The target is a bacterial rhodanese domain-containing protein.

Target sequence: MNKLAILLISTLPLMASAEGEKTKQVFMSPGVVSIEVMHNDKTVKLQRDQDQDNEISDFYLKTARGKIQPMNPFAPNLVETIGELDMINYVKQKSSGDDSIMVIDTRTPNWVTISGGIPTAVNIPYTKFKKKDKALEIMEDQLGVQVDDVFDFTYAKTLVMYCNGIWCGQTPAAVKALLSYGYPAAKIKYFRGGMQNWKSLGLTTVKL

Starting minibinder sequence: DEDDESSEEYLKQYRMLSKYISKEKRDAYIKEVKEARKEGKTSRELLKKMKAKGLTELELAFIMLAFQKAEKEDNN

Co-folded model of the target and the binder:
């Protein structure tokens, strides 16, 4: 064995350890630290917080709130419940110019002011979906539904909908209302984890 | 009830958050709410102001609920 092989063995552990500790990255998804996304004509860096000591908001330290939402509260309607990686993928897809997708923050506006929202989202409070006349306006004006004597959902957007977390009923209420109007279940995605899970991963928020 | 801001739920949340905010801060925040309402400002305008001052999300949620409480008391 030549002396060069011994030197390579002796340096690898130290270099890997030092570089890992100083340059250790928090991955948003497999092999991806960050992406650039568009929110309201501004470039936003979507990533997890790179501070290893970052902590979730003190608001989430309190546990006795809301009601635990079922994994699928919409049976027999087949609305897909999605996770955080799916949510990131929808944000990326919307940001790259897919106007057939709409990300909807269903919270009341004060929540959005307090915590911000997910990049690409539009705030449409769940209460607007519960009022049929208002919901029809939203479906026609924003969701790509043609509203005449009958509803035509041919060009209806895929809705990616969320609220505060697994304890938050605002998205389930909005989804149930949309389904009652005939919105196709296959065009609705329920991000059940919501803002709490998004923030628990240190993911980027924006002003809506 | 699907709304954290329902008539009974907001009072429960207000009392819960009060336990984690000092009396001095609660009194100051309630004063800010009263002054903002007297000036005709919305809860969202006050929340933006207080967020810019660096209040935590827990403190901002308290202010949101205090504002809602003041609104309901004034409307009774």
């Amino acid at each position: 064995m030549n002396k060069l092989a011994i030197l390579l063995i002796s340096t690898l552990p130290l270099m890997a350890s030092a570089e890992g500790e100083k340059t250790k990255q928090v991955f948003m998804s497999p092999g991806v630290v960050s992406i650039e996304v568009m929110h309201n004509d501004k470039t936003v860096k979507l990533q997890r917080d790179q501070d290893q000591d970052n902590e979730i908001s003190d608001f989430y330290l309190k546990t006795a709130r809301g009601k635990i939402q079922p994994m699928n509260p919409f049976a027999p309607n087949l609305v897909e419940t999605i996770g955080e990686l799916d949510m990131i993928n929808y944000v990326k897809q919307k940001s790259s110019g897919d106007d057939s997708i709409m990300v909807i923050d269903t919270r009341t506006p004060n929540w959005v002011t307090i915590s911000g929202g997910i990049p690409t989202a539009v705030n449409i409070p769940y209460t607007k979906f519960k009022k049929k006349d208002k919901a029809l306006e939203i479906m026609e004006d924003q969701l790509g539904v043609q509203v005449d004597d009958v509803f035509d959902f041919t060009y209806a957007k895929t809705l990616v909908m969320y609220c505060n977390g697994i304890w938050c009923g605002q998205t389930p209420a909005a989804v149930k209302a949309l389904l009652s109007y005939g919105y196709p279940a296959a065009k609705i995605k329920y991000f059940r984890g919501g803002m709490q899970n998004w923030k628990s991963l240190g993911l980027t928020t924006v002003k809506l | 009830d699907e709304d954290d801001e329902s008539s009974e739920e907001y009072l429960k949340q207000y009392r819960m958050l009060s336990k984690y905010i000092s009396k001095e801060k609660r009194d100051a925040y309630i004063k800010e709410v009263k002054e903002a309402r007297k000036e005709g400002k919305t809860s969202r305008e006050l929340l933006k102001k207080m967020k810019a001052k660096g209040l935590t999300e827990l403190e901002l949620a308290f202010i949101m609920l205090a504002f809602q409480k003041a609104e309901k008391e004034d409307n009774n």

All structures and binding outcomes here are computational predictions, not laboratory measurements.

The first variant combines Tyr20His and Arg44Asn. In the starting binder, Tyr20 in helix 1 lies against target Lys62, while Arg44 in helix 3 contacts target Pro109 and Thr113 and hydrogen-bonds to the latter. In the prediction, the pair seems to help binding, and the variant becomes the current lead. His20 keeps the Lys62 contact, and Asn44 hydrogen-bonds to target Asn110, Thr113 and the backbone of Pro109. Binder Glu2 loosens its contact with target Gly169, and binder Glu5 loses a hydrogen bond to target Thr108. The short amide at position 44 plausibly suits the polar groups around it, although its effect cannot be separated from that of His20.

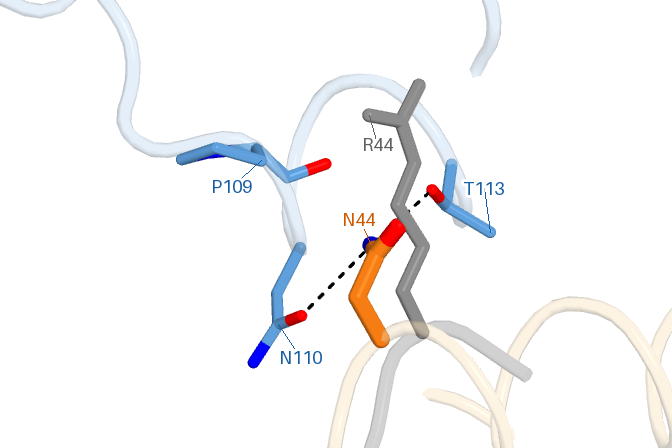
Arg44Asn is shown with target Pro109, Asn110 and Thr113, with the old side chain in gray, the new one in orange and target residues in blue. Only one of the repeated predictions is pictured each time, with dashes for its possible hydrogen bonds; the description keeps to bonds found in a majority of the models.

The next variant carries Leu47Met and Glu57Gln. Leu47 in helix 3 rests on target Asn110 and Ile114; Glu57 in helix 4 contacts target Ser57, Ile114 and Ser115 and forms a salt bridge with target Lys199. The combination is predicted to be strongly unfavorable for binding and is dropped. Met47 adds a contact with target Thr113, whereas Gln57 lies against target Phe59 and Ile114 without the salt bridge. Loss of the charge pair is a likely contributor.

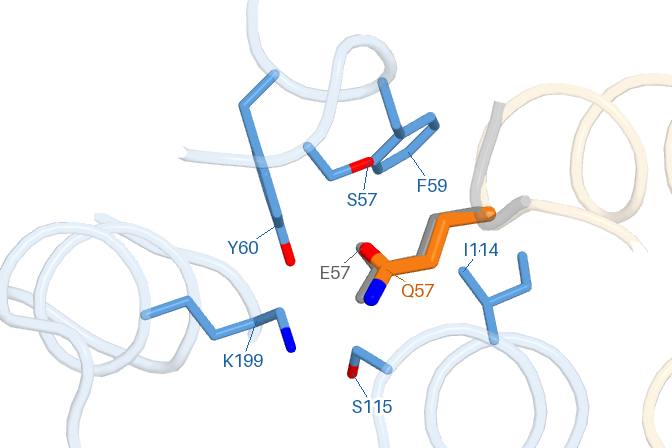
Glu57Gln is shown with target Ser57, Phe59, Tyr60, Ile114, Ser115 and Lys199.

Leu47Met is then paired with Glu57Asp, shortening the acid that faces target Lys199. This variant is expected to bind much less tightly than the current lead. Met47 again reaches target Thr113, and Asp57 keeps the salt bridge and the Ile114 contact but loses target Ser57 and Ser115. Glutamate's reach may therefore matter as well as its charge, though the shared Leu47Met could account for both results.

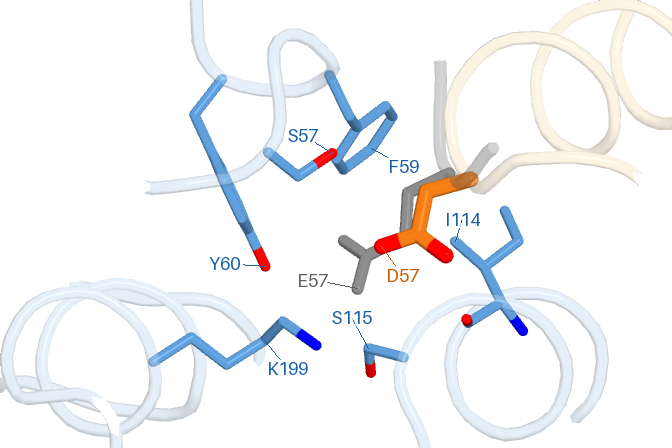
Glu57Asp is shown with target Ser57, Phe59, Tyr60, Ile114, Ser115 and Lys199.

Glu2Ile and Met64Tyr alter an N-terminal loop residue that grazes target Gly169 and a helix 4 residue nestled against target Asn110, Trp111 and Ile114. In this binder, the changes reduce predicted binding and are not kept. Ile2 only brushes target Gln170, while Tyr64 retains Asn110 and Ile114 but loses Trp111. A rigid ring may follow this surface less well than flexible methionine.

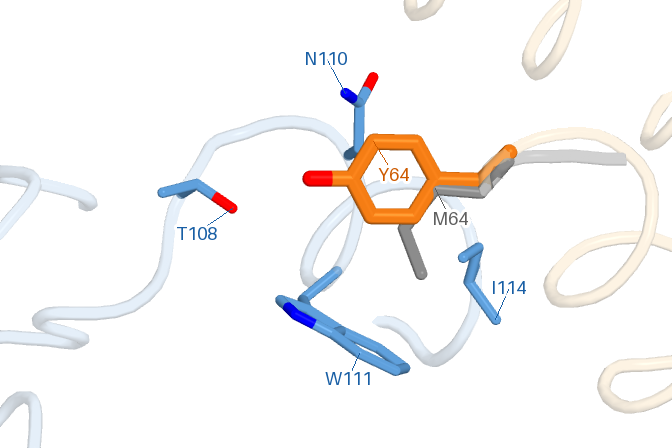
Met64Tyr is shown with target Thr108, Asn110, Trp111 and Ile114.

Glu2Gln revisits the loop position near target Gly169, together with Leu60Trp in helix 4, where leucine contacts target Ile114. As modelled, these changes seem to hurt binding severely, and the current lead stands. No reliable pose emerges, so new contacts cannot be assigned. Since Glu2 is peripheral, crowding by the large indole near Ile114 is the more plausible cause.

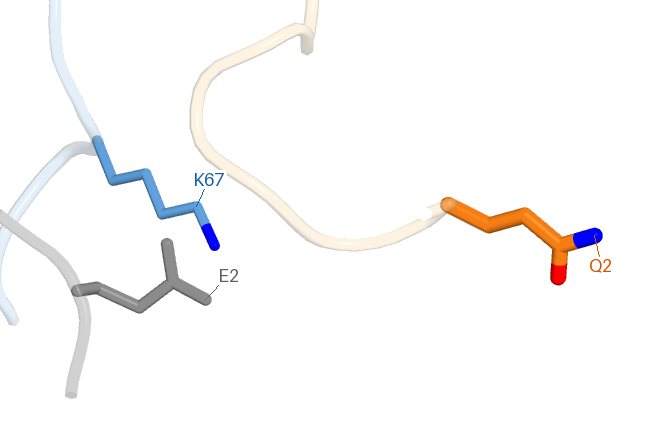
Glu2Gln is shown with target Lys67, with the variant superimposed on the earlier design's pose.

Glu2Asp and Asp4Leu both fall in the N-terminal loop, where Glu2 lightly touches target Gly169 and Asp4 leans on target Trp167. The pair is computed to be favorable for binding, and the variant becomes the current lead. Neither new residue makes a persistent contact with the target, so the contacts do not explain the gain.

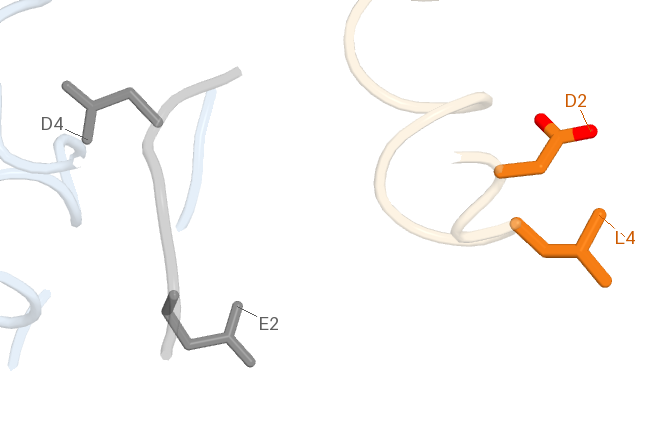
Glu2Asp and Asp4Leu are shown with the earlier binder superimposed on the variant's pose and no target residue near enough to draw.

Glu9Gln is tested with Met64Phe. In the current lead, Glu9 in helix 1 hydrogen-bonds to the backbone of target Gly66, and Met64 contacts target Asn110, Trp111 and Ile114. The modelled complex is much weaker than that of the current lead. Gln9 only skims target Lys62 and Gly66, while Phe64 keeps all three of methionine's partners. Binder Asp3 gains a hydrogen bond to target Tyr126, but binder Asn44 loses hydrogen bonds to target Pro109 and Asn110. The lost polar interactions may be responsible, as may a poorer fit of a ring at position 64.

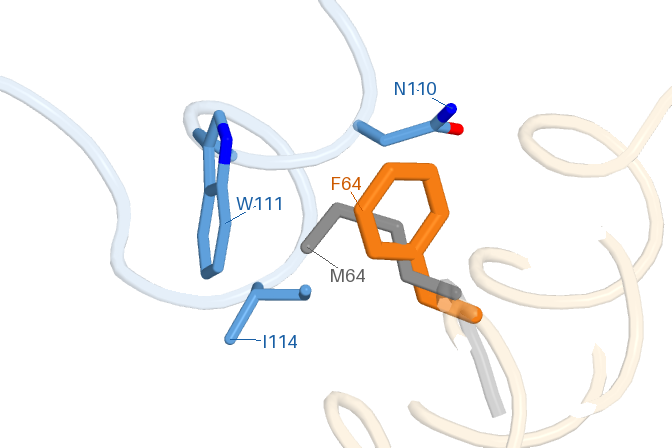
Met64Phe is shown with target Asn110, Trp111 and Ile114.

Leu47His and Lys51Leu lie one turn apart in helix 3. Leu47 sits against target Asn110 and Ile114, and Lys51 hydrogen-bonds to the backbone of target Thr113. In this binder, the pair sharply reduces computed binding and is discarded. The variant cannot be placed on the target with confidence. Histidine brings polarity next to Ile114, and a leucine side chain cannot donate a hydrogen bond; either could unsettle this helix's contact with the target.

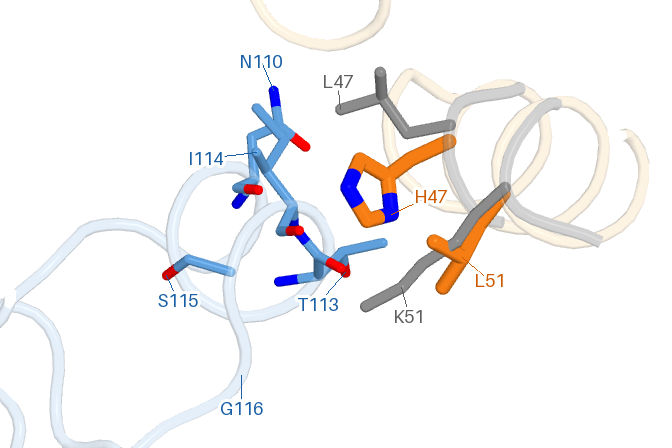
Leu47His and Lys51Leu are superimposed on the earlier design's pose, with target Asn110, Thr113, Ile114, Ser115 and Gly116.

Lys48Arg and Lys51Ser replace two helix 3 lysines, the first grazing target Thr113 and the second bonding to its backbone. The prediction suggests that they hurt binding considerably, and neither is kept. Both new residues touch Thr113 only lightly, and the binder shifts: its Glu57 gains a hydrogen bond to target Tyr60, while its His20 leaves target Lys62. Serine is probably too short to reach the backbone as Lys51 does.

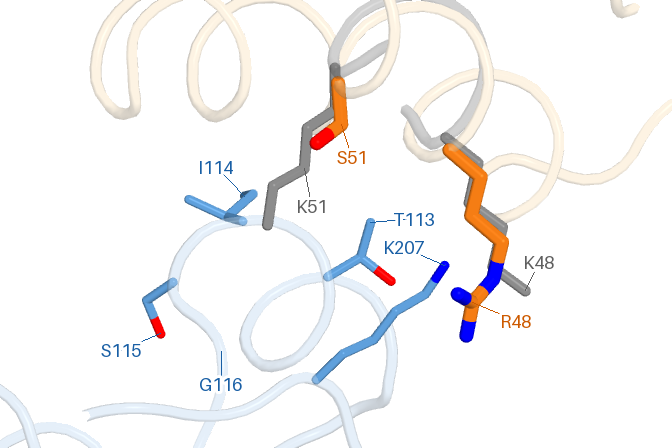
Lys51Ser and Lys48Arg are shown with target Thr113, Ile114, Ser115, Gly116 and Lys207.

Ser43Leu and Lys51Tyr change helix 3 residues that hydrogen-bond to target Asn110 and the target Thr113 backbone, respectively. The combination is predicted to be highly unfavorable for binding and is set aside. Its pose is uncertain. Leucine lacks serine's hydroxyl and tyrosine lacks lysine's flexible, charged tip, so both hydrogen bonds may be lost at once.

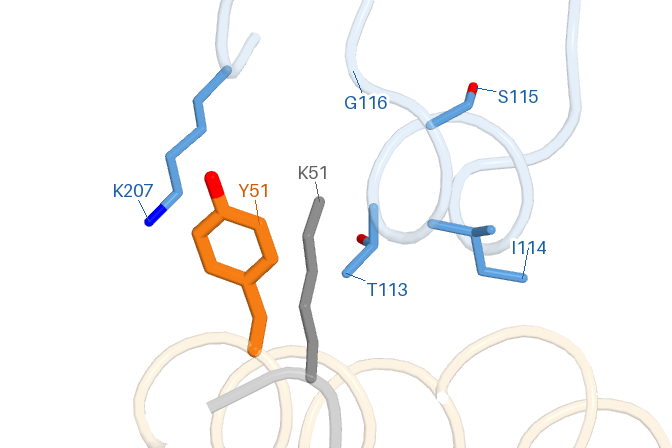
Lys51Tyr is shown with target Thr113, Ile114, Ser115, Gly116 and Lys207.

Ser43Tyr and Glu57Asn replace the serine bonded to target Asn110 and the glutamate paired with target Lys199. This variant is expected to bind far less tightly than the current lead, and it yields no dependable pose. Tyrosine may be too bulky for the serine site, while asparagine lacks both the charge and the length of glutamate, in keeping with the earlier changes at position 57.

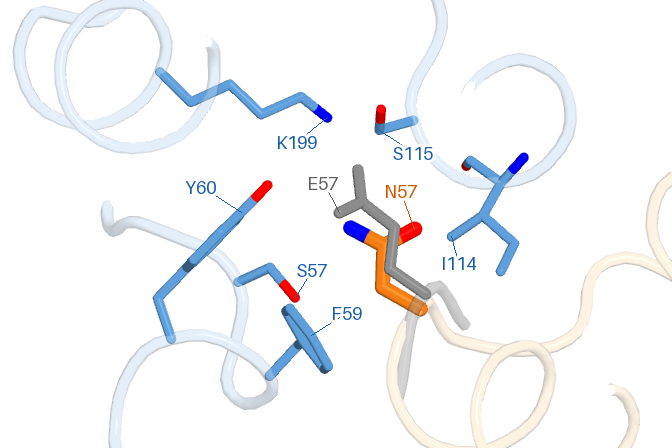
Glu57Asn is superimposed on the earlier design's pose, with target Ser57, Phe59, Tyr60, Ile114, Ser115 and Lys199.

Leu58Phe and Leu60Ile exchange two helix 4 leucines, the first lying against target Asp58 and Phe59 and the second against target Ile114. In this binder, the changes greatly reduce predicted binding and are rejected. The bound arrangement is unresolved. Both replacements are hydrophobic, which suggests that shape matters here: phenylalanine is larger, and isoleucine branches closer to the helix backbone.

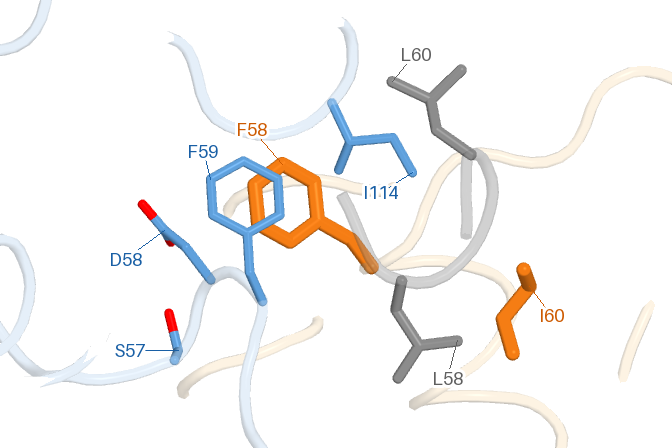
Leu58Phe and Leu60Ile are shown with target Ser57, Asp58, Phe59 and Ile114.

Glu9Tyr and Lys48Met alter the glutamate bonded to the target Gly66 backbone and the lysine at the edge of target Thr113. In the model, they seem to hurt binding, so the current lead is retained. Tyr9 finds no stable partner, and Met48 only brushes Thr113. Loss of the backbone hydrogen bond, also seen with Gln9, is a reasonable explanation.

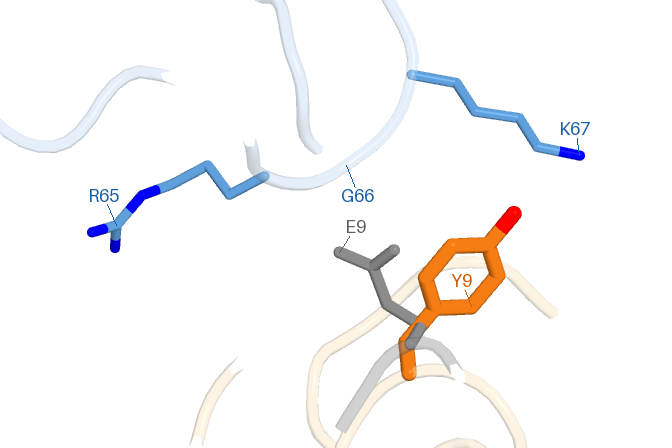
Glu9Tyr is shown with target Arg65, Gly66 and Lys67.

Met16Ile is combined with Ser43Met. Met16 in helix 1 rests against target Lys62, and Ser43 hydrogen-bonds to target Asn110. The pair is computed to be unfavorable for binding and is not carried forward. Ile16 preserves the Lys62 contact, whereas Met43 touches Asn110 without a hydrogen bond. As with the leucine and tyrosine variants, this points toward a small polar residue at position 43, though Ile16 may also contribute.

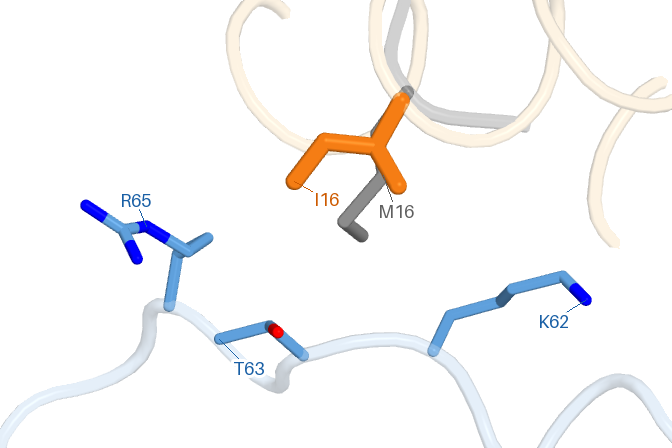
Met16Ile is shown with target Lys62, Thr63 and Arg65.

Leu47Phe and Lys48Gln change neighbors in helix 3, one seated on target Asn110 and Ile114 and the other just reaching target Thr113. The predicted complex is far weaker than that of the current lead. Its geometry is too uncertain to assign contacts. The phenyl ring may overfill the space that leucine occupies, and the methionine and histidine variants are also consistent with a preference for leucine's shape.

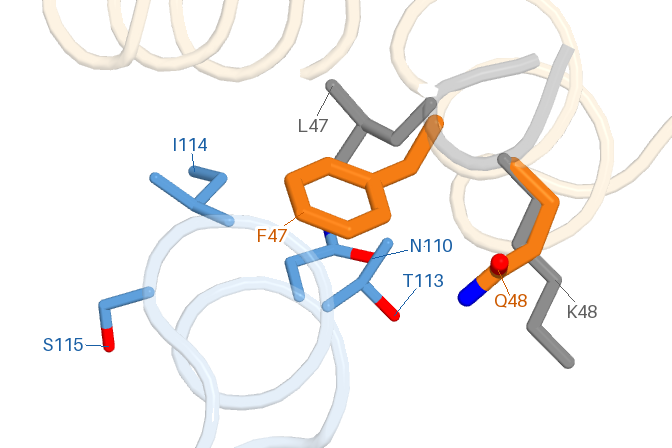
Leu47Phe and Lys48Gln are superimposed on the earlier design's pose, with target Asn110, Thr113, Ile114 and Ser115.

Lys48Ile is paired with Leu65Tyr. Lys48 grazes target Thr113, while Leu65 in helix 4 has no consistent target contact. In this binder, the changes boost predicted binding, and the variant becomes the current lead. Ile48 and Tyr65 only lightly touch target Thr113 and Trp111, respectively. Elsewhere, binder Gln13 gains a hydrogen bond to the target Ala64 backbone and binder Lys51 settles against Thr113, while binder Asn44 loses hydrogen bonds to target Pro109 and Asn110. The benefit may come indirectly from a small adjustment of the interface, and it cannot be assigned to either change alone.

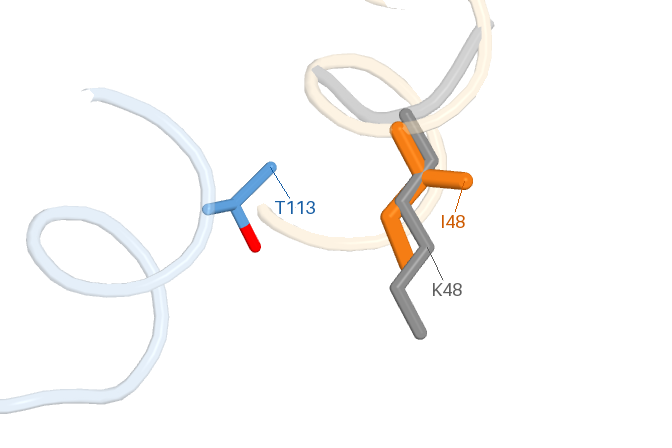
Lys48Ile is shown with target Thr113.

Asp3Asn and Arg37Tyr affect a loop residue that skims target Gly66 and Trp167 and a helix 2 residue with no persistent target contact. As computed, they seem to hurt binding and are dropped. Neither new residue engages the target steadily, and binder Gln13 loses its bond to the target Ala64 backbone. That loss may contribute, but the contacts do not reveal how it arises.

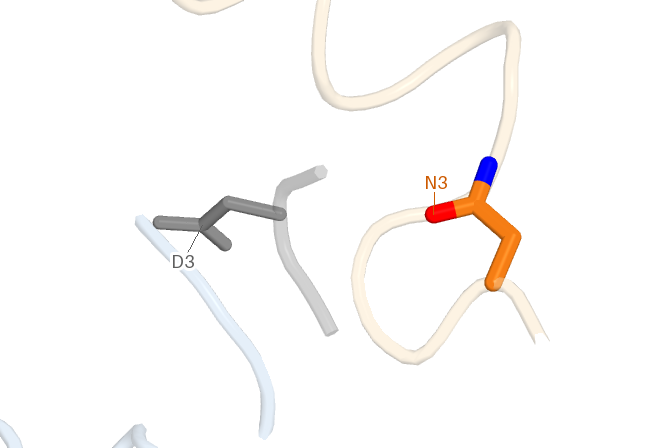
Asp3Asn is shown with the earlier binder superimposed on the variant's pose and no target residue near enough to draw.

The best design overall carries Glu2Asp, Asp4Leu, Tyr20His, Arg44Asn, Lys48Ile and Leu65Tyr. It is predicted to bind far better than the starting design, with a confidently modelled interface.

Final sequence: DDDLESSEEYLKQYRMLSKHISKEKRDAYIKEVKEARKEGKTSNELLIKMKAKGLTELELAFIMYAFQKAEKEDNN

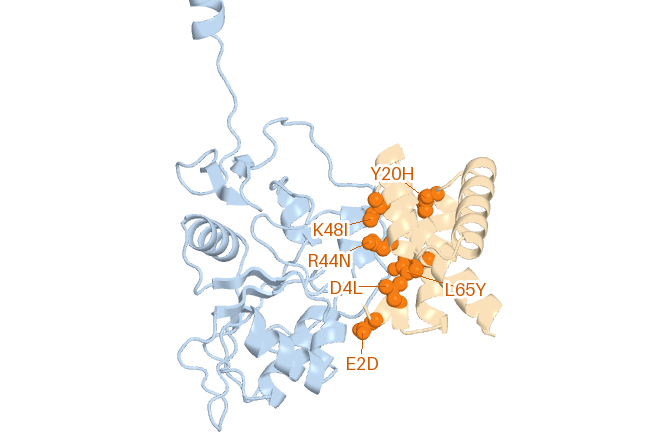
The whole final complex is shown with the target in pale blue, the binder in pale orange and side chains that differ from the start as orange spheres.

Because every variant carries two changes, preferences at single positions remain inferences. The predictions favor a binder that surrounds target Ile114 with the nonaromatic, hydrophobic side chains of Leu47, Leu60 and Met64, and covers target Phe59 with Leu17, Leu58 and Ala61. Around these they favor polar residues of suitable reach: Glu57 for target Lys199, Lys51 for the target Thr113 backbone, and the compact Ser43 and Asn44 for target Asn110 and Thr113. In binder helix 1, Glu9 and Gln13 bond to the target backbone at Gly66 and Ala64, while Met16 and His20 lie against target Lys62. Peripheral binder positions 2, 4, 48 and 65 leave some room for change. The predictions argue against aromatic residues at binder positions 47, 58, 60 and 64, larger residues at 43, replacing Glu9 or Lys51, and shortening or neutralizing Glu57.